The target is the Ig-like C2-type domain of human palladin: PHFLQAPGDLTVQEGKLCRMDCKVSGLPTPDLSWQLDGKPVRPDSAHKMLVRENGVHSLIIEPVTSRDAGIYTCIATNRAGQNSFSLELVVA

The starting antibody Fv, with heavy and light chains each numbered sequentially, is: VH: QVQLVQSGAEVKKPGASVKVSCKAFGYISDVNPYHWVRQAPGQGLEWVGWIIPLSGKTNYAQKFQGRVTMTRDTSISTAYMELSRLRSDDTAVYYCARQPDTIIALAIWGQGTMVTVSS VL: DIQMTQSPSSVSASVGDRVTIACRASESIEKLLNWYQQRPGKAPQLLIYAASSLESGVPSRFSGSGSGTDFTLTINSLQPEDFATYYCQQQYDAPWTFGGGTKLEIK

Backbone model:
């Protein structure tokens, strides 16, 4: 897998919406997962993972809390390999 | 390529502390942690913890909580692990390791630092 | 914490043999399972990441498979340099724990 677009570091105010978009390519189509500080980010009412058109994937956090701050790593995996990127989210 | 070079072997008495350094040569982003892994003689690998250089955030294995402190100095690309109140069963080779920017695996290892705790 | 169980703890084999080593996680780790080789007196070296992807420079006789909780490392046609200890490790949920290791010895 290969990341064609990845977000940089973000600062978001507590209680607001945070959206992290990336664009990934690869065959077979990669599966994506997210970690915060080495721990999996699981879908729930405040953390949603969307698959969009043209290989775009989104992690949406609403409402952002101080527990959401840290280093996010997006991991793309298929049978041909793995790729990842990381960014820092600061909650103001 | 990227290399990790650790400080030299240490001999300590029970109750003392040891501080091991790990200097990185080459580029890896400061968002990627330094991991510390130890191996007692004849035993397997044991994950001690990590530190994220950018933020200074740490995560320690529960066994080491309260005795280990990991720090870093990003200006010299160096991470440190300090283990206090040493016991004889802390005798081990202590490795630092890092993941590269693109995969979730420990691809880069230091040479290891032997720490011997004896009376 | 996720526990990683390797089996067997040791295996004796001859050059040219096929060997399979198992690793089981106490809960699903998806495909975030790595394999390391450690020769006596040396630091571990990454062999396989993401359960089945070979690190650069690793011979094709090594292969990995599995997802979820059950994983295997297979070495086809053992070579003299393959006699070492092998560790699995999960990097799904910190603390990023290792298996107990499998020592591969010359028969």
């Amino acid at each position: 897998p290969h990341f064609l677009q990845a977000p940089g570091d973000l600062t978001v105010q507590e209680g607001k919406l945070c959206r992290m978009d990336c664009k990934v390519s690869g065959l077979p189509t990669p599966d994506l997962s997210w970690q915060l500080d080495g721990k999996p980010v699981r879908p729930d009412s405040a953390h949603k993972m969307l698959v969009r058109e043209n290989g775009v994937h989104s992690l949406i956090i609403e409402p952002v809390t101080s527990r959401d701050a840290g280093i996010y790593t997006c991991i793309a995996t298929n049978r041909a390999g793995q790729n990842s990127f990381s960014l820092e989210l600061v909650v103001a | 390529q990227v290399q990790l070079v650790q400080s030299g072997a240490e001999v300590k008495k029970p109750g003392a502390s040891v501080k091991v350094s790990c200097k990185a040569f080459g580029y890896i982003s400061d968002v990627n942690p330094y991991h510390w892994v130890r191996q007692a003689p004849g035993q397997g690998l044991e994950w001690v913890g990590w530190i994220i250089p950018l933020s200074g955030k740490t995560n320690y294995a529960q066994k080491f909580q309260g005795r280990v402190t990991m720090t870093r100095d990003t200006s010299i690309s160096t991470a440190y692990m300090e283990l206090s109140r040493l016991r004889s069963d802390d005798t081990a080779v202590y490795y630092c390791a890092r993941q590269p920017d693109t995969i979730i695996a420990l691809a880069i290892w230091g040479q290891g630092t032997m720490v011997t705790v004896s009376s | 914490d996720i526990q990683m169980t390797q089996s067997p703890s040791s295996v004796s084999a001859s050059v040219g043999d096929r060997v399979t080593i198992a690793c089981r996680a106490s809960e699903s780790i998806e495909k975030l399972l790595n394999w390391y080789q450690q020769r006596p007196g040396k630091a571990p070296q990454l062999l396989i990441y993401a359960a089945s992807s070979l690190e650069s420079g690793v011979p094709s006789r090594f292969s990995g498979s599995g997802s979820g909780t059950d994983f295997t490392l297979t070495i086809n046609s053992l070579q003299p340099e393959d006699f070492a200890t092998y560790y699995c490790q999960q990097q799904y949920d910190a603390p990023w724990t290792f298996g107990g290791g499998t020592k591969l010895e010359i028969k």

All structures and binding effects described here are computed, not measured.

What happens when the starting design takes light S53A/Y92V?

Result: Predicted affinity is lower, and the start remains the current lead. Light S53 only grazes target A80 and G81, whereas light Y92 rests against target P40 and R42, hydrogen-bonds to R42 and bonds through its backbone to target Q35. Losing the tyrosine is the likelier cause, but the swaps come together and the mutant cannot be placed reliably.

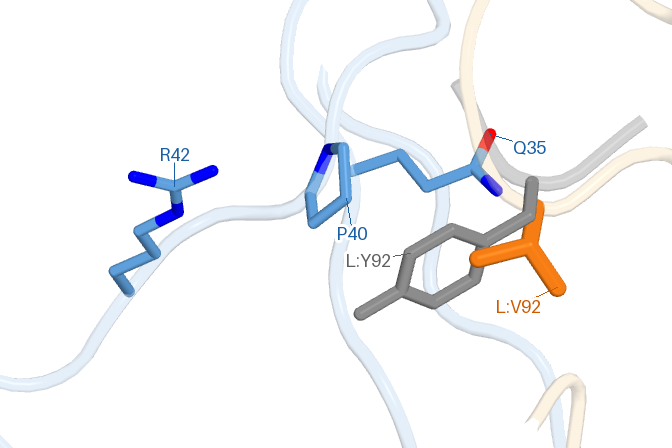
Light Y92V beside target Q35, P40 and R42, with the old side chain gray, the new one orange and the target's residues blue. Here and below, any dashes link polar atoms that lie close in one sampled model; the text follows the consensus of the predictions, so the two can differ.

How does heavy I103S fare?

Result: It brings a large predicted loss and is dropped. Heavy I103, in CDR-H3, lies against target Q82. The mutant's binding position is uncertain, but a small, polar serine plausibly fails to supply the nonpolar bulk of isoleucine.

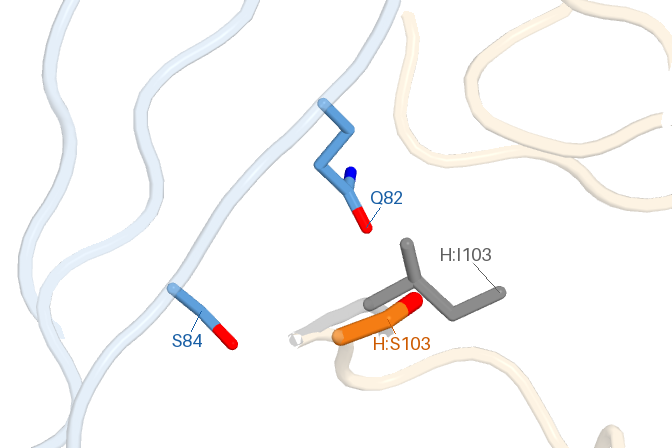
Heavy I103S with target Q82 and S84.

What does heavy L54H/light Q91Y do?

Result: This mutant ranks far worse than the current lead. Heavy L54 in CDR-H2 touches target E88, and the backbone of light Q91 in CDR-L3 hydrogen-bonds to target Q35. Either new ring might fit poorly, but without a dependable model of the complex, neither can be singled out.

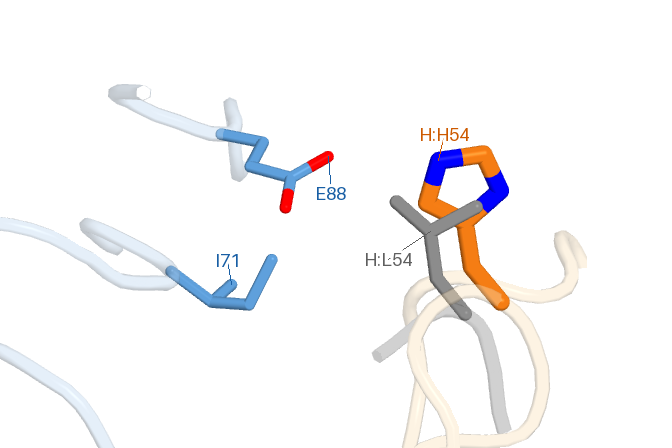
Heavy L54H, laid onto the earlier design's pose, near target I71 and E88.

What is the effect of light Y49H/A50V?

Result: The pair is expected to reduce affinity sharply and is set aside. Light Y49 in the framework and light A50 in CDR-L2 both sit against target Q82. A smaller ring beside a bulkier neighbour could spoil that fit, although the mutant's own contacts are too uncertain to confirm this.

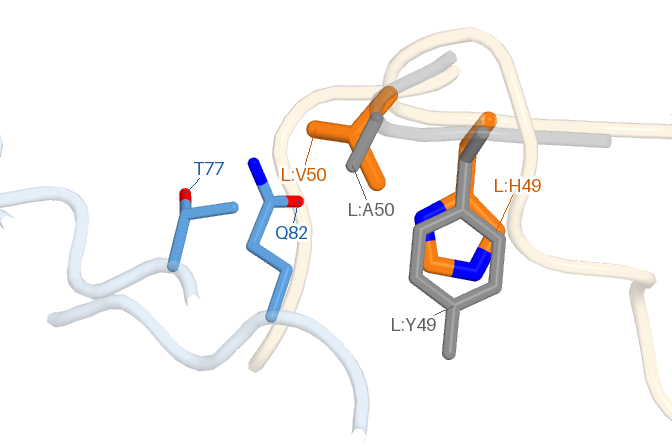
Light Y49H/A50V with target T77 and Q82.

How does heavy L54R compare?

Result: Predicted affinity is higher, and this mutant becomes the current lead. Where leucine simply touches target E88, arginine forms salt bridges with target D9 and E88. A long, positively charged side chain appears to suit this acidic patch, offering a charge partner that leucine cannot.

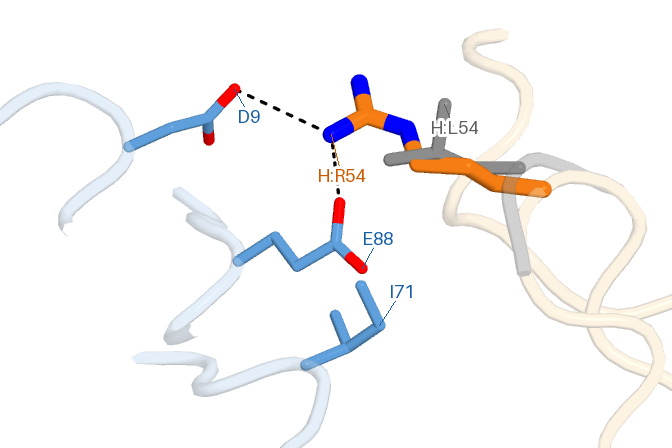
Heavy L54R among target D9, I71 and E88.

What follows from light E27Q/D93Q?

Result: The modelled interface deteriorates, so neither swap is kept. Light Q93 still touches target P40, but the aspartate's salt bridge to target K39 is gone, as is the bond from the light A94 backbone to that lysine. Light position 27 gives up only a faint contact with target R42. Removing the charge opposite K39 is therefore the more probable cause.

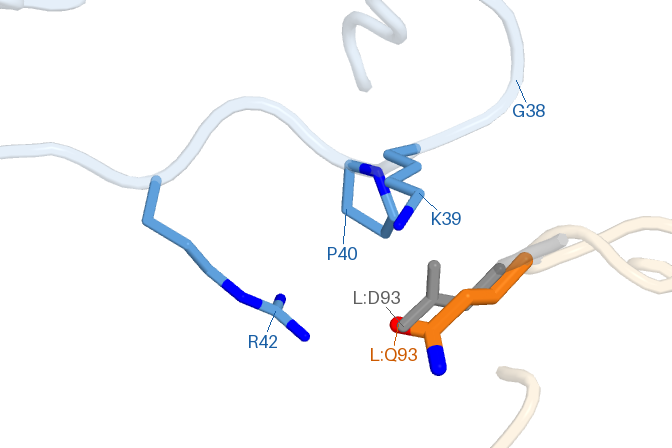
Light D93Q with target G38, K39, P40 and R42.

What does heavy V31L change?

Result: It gives a predicted gain and joins the current lead. In CDR-H1, leucine keeps valine's contacts with target I71 and S86 and also reaches target L87. The longer nonpolar side chain probably covers more of the strand surface.

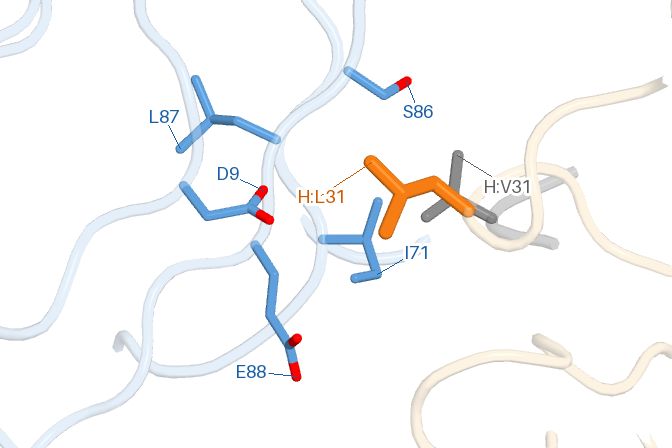
Heavy V31L near target I71, S86 and L87.

What happens with heavy I103L?

Result: Predicted affinity is about the same, and isoleucine stays. In the current lead, heavy I103 only brushes target Q82 and S84, while leucine settles against Q82. Set beside the serine mutant, this suggests that nonpolar bulk matters more here than exact branching.

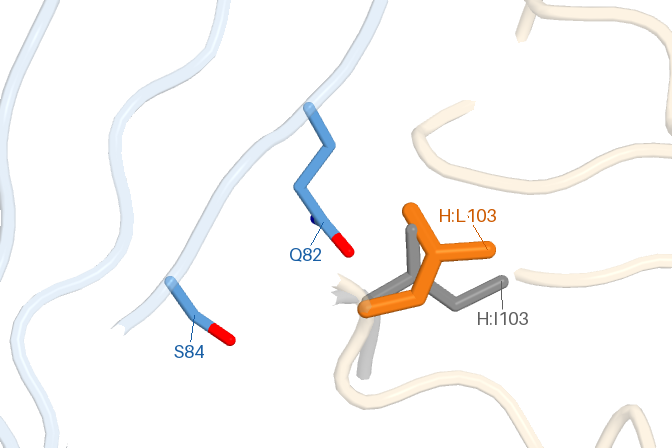
Heavy I103L with target Q82 and S84.

How does light E30K/Y92R fare?

Result: It ranks about level with the current lead and is not adopted. Light K30 turns a faint contact with target S33 into a hydrogen bond and forms a salt bridge with target D31. Light R92 keeps the backbone bond to target Q35 but loses tyrosine's contacts with target P40 and R42. Elsewhere, light K31 and A94 gain contacts while light L32 and heavy D101 lose them, so the changes may cancel.

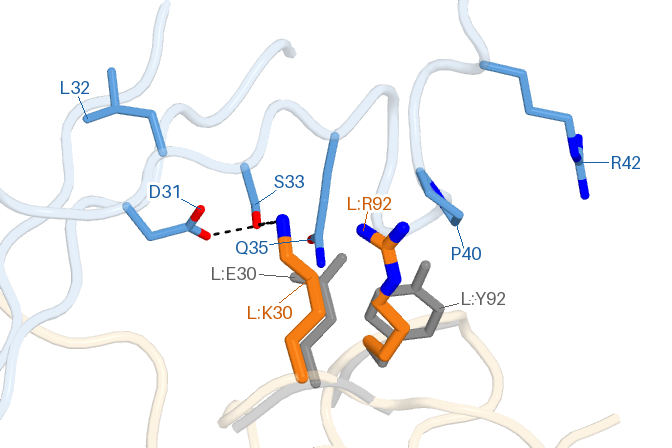
Light E30K/Y92R with target D31, S33, Q35, P40 and R42.

What is the effect of heavy S55I/light A94I?

Result: The pair is expected to enhance affinity, and both swaps enter the current lead. Heavy I55 lies against target I71 and E88, where serine hardly reaches E88. Light I94 retains the backbone-to-backbone bond with target G38 and presses against G38 and K39, though its backbone bond to K39 lapses. Heavy K57 and D101 also lose hydrogen bonds, while K57 gains packing against target D37. Added nonpolar contact seems to outweigh the losses, but the credit cannot be divided.

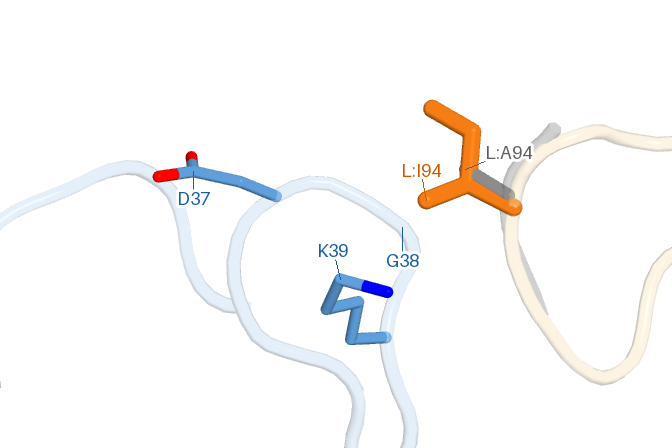
Light A94I beside target D37, G38 and K39.

What does light Y92H do?

Result: There is no clear predicted change, so tyrosine is retained. Histidine preserves the backbone bond to target Q35 and the contact with target P40, but not the hydrogen bond to target R42. That bond apparently contributes little.

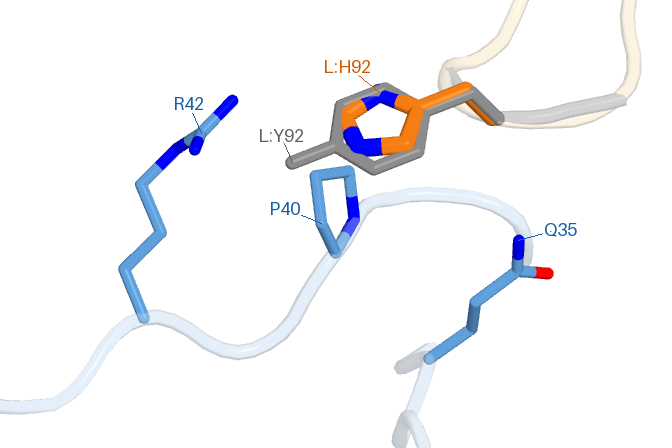
Light Y92H with target Q35, P40 and R42.

How does light S52D/I94S compare?

Result: It ranks worse, leaving the current lead unchanged. Light position 52 only skims target R79 with either residue. Light S94 makes backbone bonds to target G38 and K39 but lacks isoleucine's packing against them, and heavy W50 loses its contact with G38. Reduced coverage of this target loop is a likely explanation, though the new aspartate may contribute.

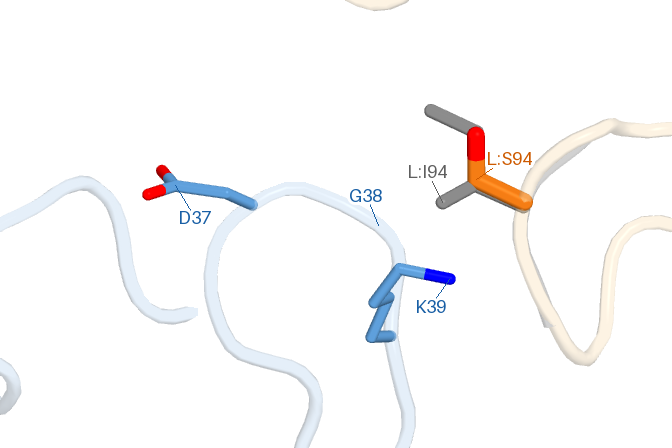
Light I94S beside target D37, G38 and K39.

What follows from heavy I103N?

Result: Predicted affinity is much lower, and the swap is discarded. Asparagine gives up the contact with target Q82 and only grazes target H2. Heavy L31 also loses touch with target L87, and heavy T102 loses a backbone bond to target S84. Asparagine is close to leucine in size yet fares like serine, which points to polarity as the problem.

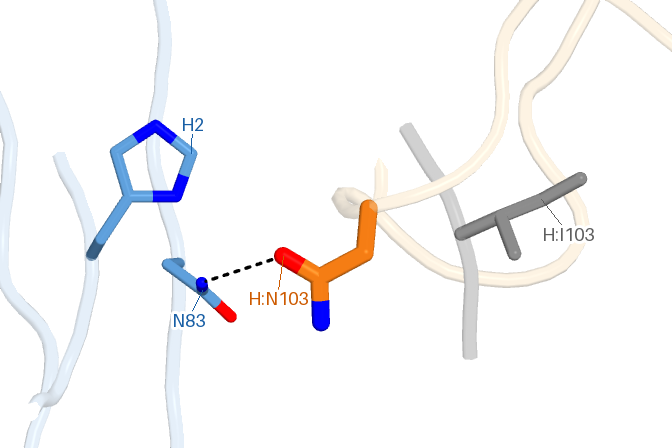
Heavy I103N near target H2 and N83, with the old binder laid onto the new pose.

What happens with light A50H?

Result: The modelled interface deteriorates severely, and alanine stays. Histidine meets target T77 in place of Q82. Although heavy D101 regains its backbone bond to target S84, light Y92 and I94 lose theirs to target Q35 and G38. The larger side chain may push the light chain out of position.

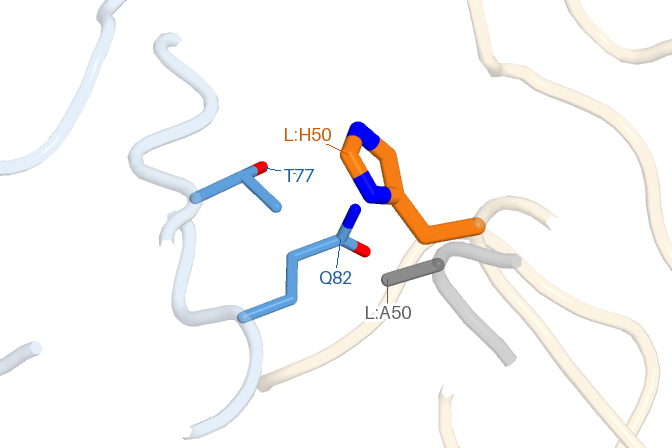
Light A50H with target T77 and Q82.

What does heavy D30T/I55T change?

Result: Predicted affinity holds roughly steady, and the current lead stands. Heavy position 30 has no lasting target contact either way. Heavy T55 keeps touching target I71 but not E88, while heavy K57 trades packing against target D37 for a bond to the target A69 backbone. Threonine, branched like isoleucine, may preserve enough of the fit.

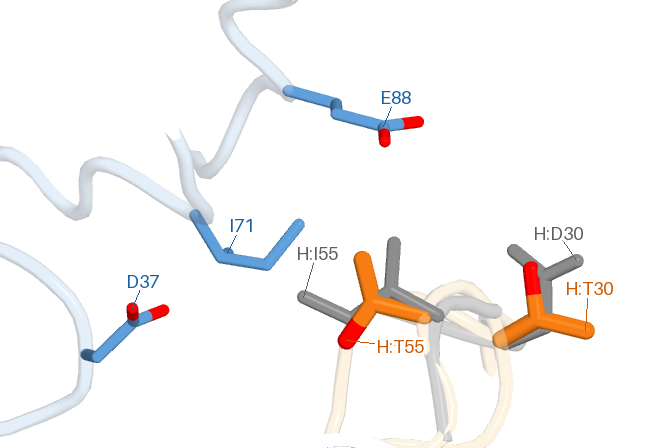
Heavy D30T/I55T with target D37, I71 and E88.

How does heavy Q99R/light Q91S fare?

Result: The modelled interface improves, making this mutant the current lead. Heavy Q99 in CDR-H3 has no consistent target contact, whereas the longer arginine hydrogen-bonds to target S84 and S86. Light S91 keeps the backbone bond to target Q35, and backbone bonds return from heavy D101 to target S84 and from light I94 to target K39. Arginine's reach is the most visible explanation, but the smaller serine may help too.

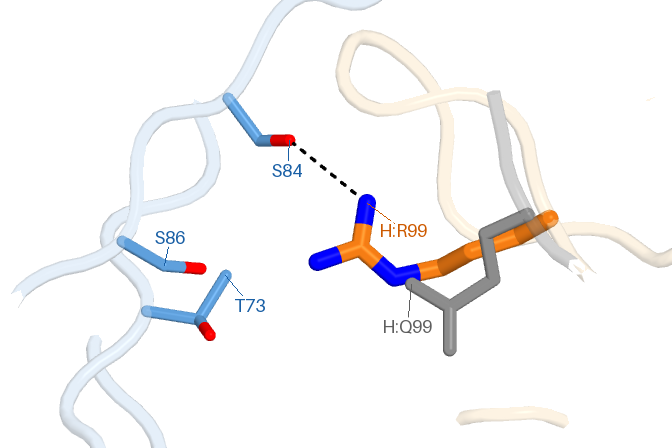
Heavy Q99R near target T73, S84 and S86.

What is the effect of heavy T102R/light I94L?

Result: The mutant ranks about the same and is not carried forward. Heavy R102 maintains the backbone pairing with target S84 and adds contact with target N83. Light L94 still covers target G38 and K39 but loses its backbone bonds to them. These effects may offset one another, or both may be small.

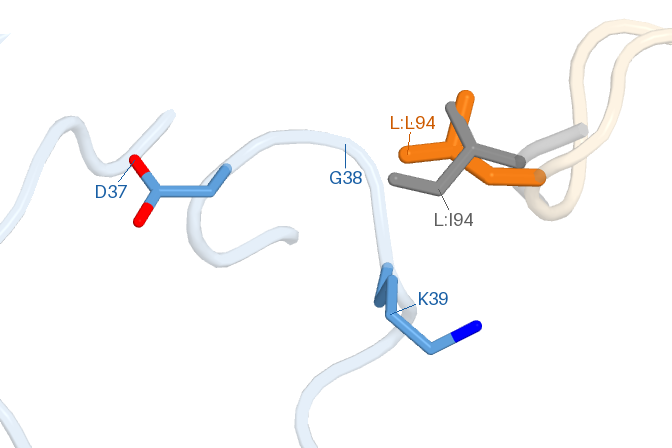
Light I94L beside target D37, G38 and K39.

What does light Y92M do?

Result: Expected affinity is essentially unchanged, and tyrosine remains. Methionine reproduces both the backbone bond to target Q35 and the contact with target P40, so an aromatic ring seems unnecessary here.

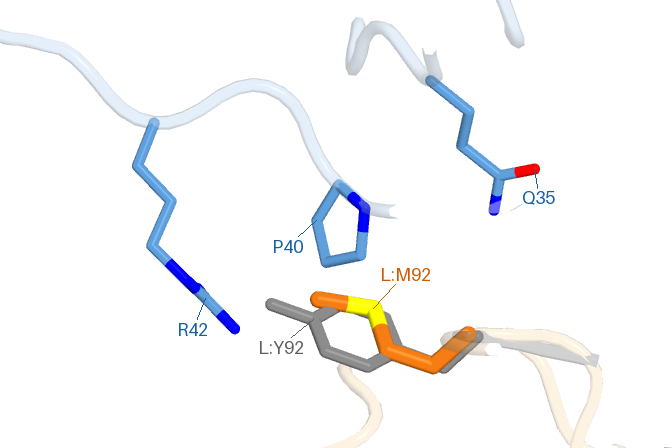
Light Y92M with target Q35, P40 and R42.

The best design overall carries heavy V31L/L54R/S55I/Q99R and light Q91S/A94I. It ranks far better than the start, and its interface is predicted with confidence. Its sequence is: VH: QVQLVQSGAEVKKPGASVKVSCKAFGYISDLNPYHWVRQAPGQGLEWVGWIIPRIGKTNYAQKFQGRVTMTRDTSISTAYMELSRLRSDDTAVYYCARRPDTIIALAIWGQGTMVTVSS VL: DIQMTQSPSSVSASVGDRVTIACRASESIEKLLNWYQQRPGKAPQLLIYAASSLESGVPSRFSGSGSGTDFTLTINSLQPEDFATYYCQQSYDIPWTFGGGTKLEIK

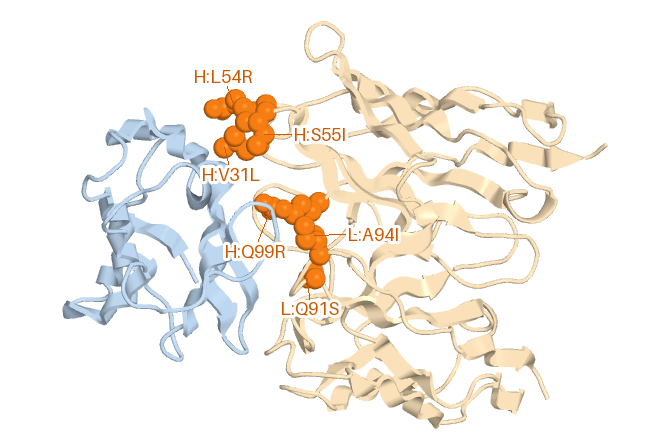
The whole final complex, with the target pale blue, the binder pale orange and side chains that differ from the start as orange spheres.

Along the target's strands, the predictions favor nonpolar cover combined with long polar side chains that reach specific partners. Leucine at heavy 31 spans target I71, S86 and L87, while heavy I52 and a branched residue at heavy 55 also meet I71. Heavy I104 and light L32 cover target I75. Arginine is favored at heavy 54, facing target D9 and E88. Arginine at heavy 99, tested only together with light S91, reaches target S84 and S86 beside the backbone bonds of CDR-H3.

Around the target loop from D37 to P40, the predictions favor complementary charges, with heavy K57 opposite target D37 and light D93 opposite target K39. Heavy W50 and a bulky aliphatic residue at light 94 supply the packing. Light 92 accepts tyrosine, histidine or methionine against target P40.

The clearest things to avoid are serine or asparagine at heavy 103, where isoleucine or leucine is preferred despite modest direct contact, and added bulk at light 50 beside target Q82. Neutralizing light 93 or putting serine at light 94 also looks unfavorable, though that evidence comes from paired swaps.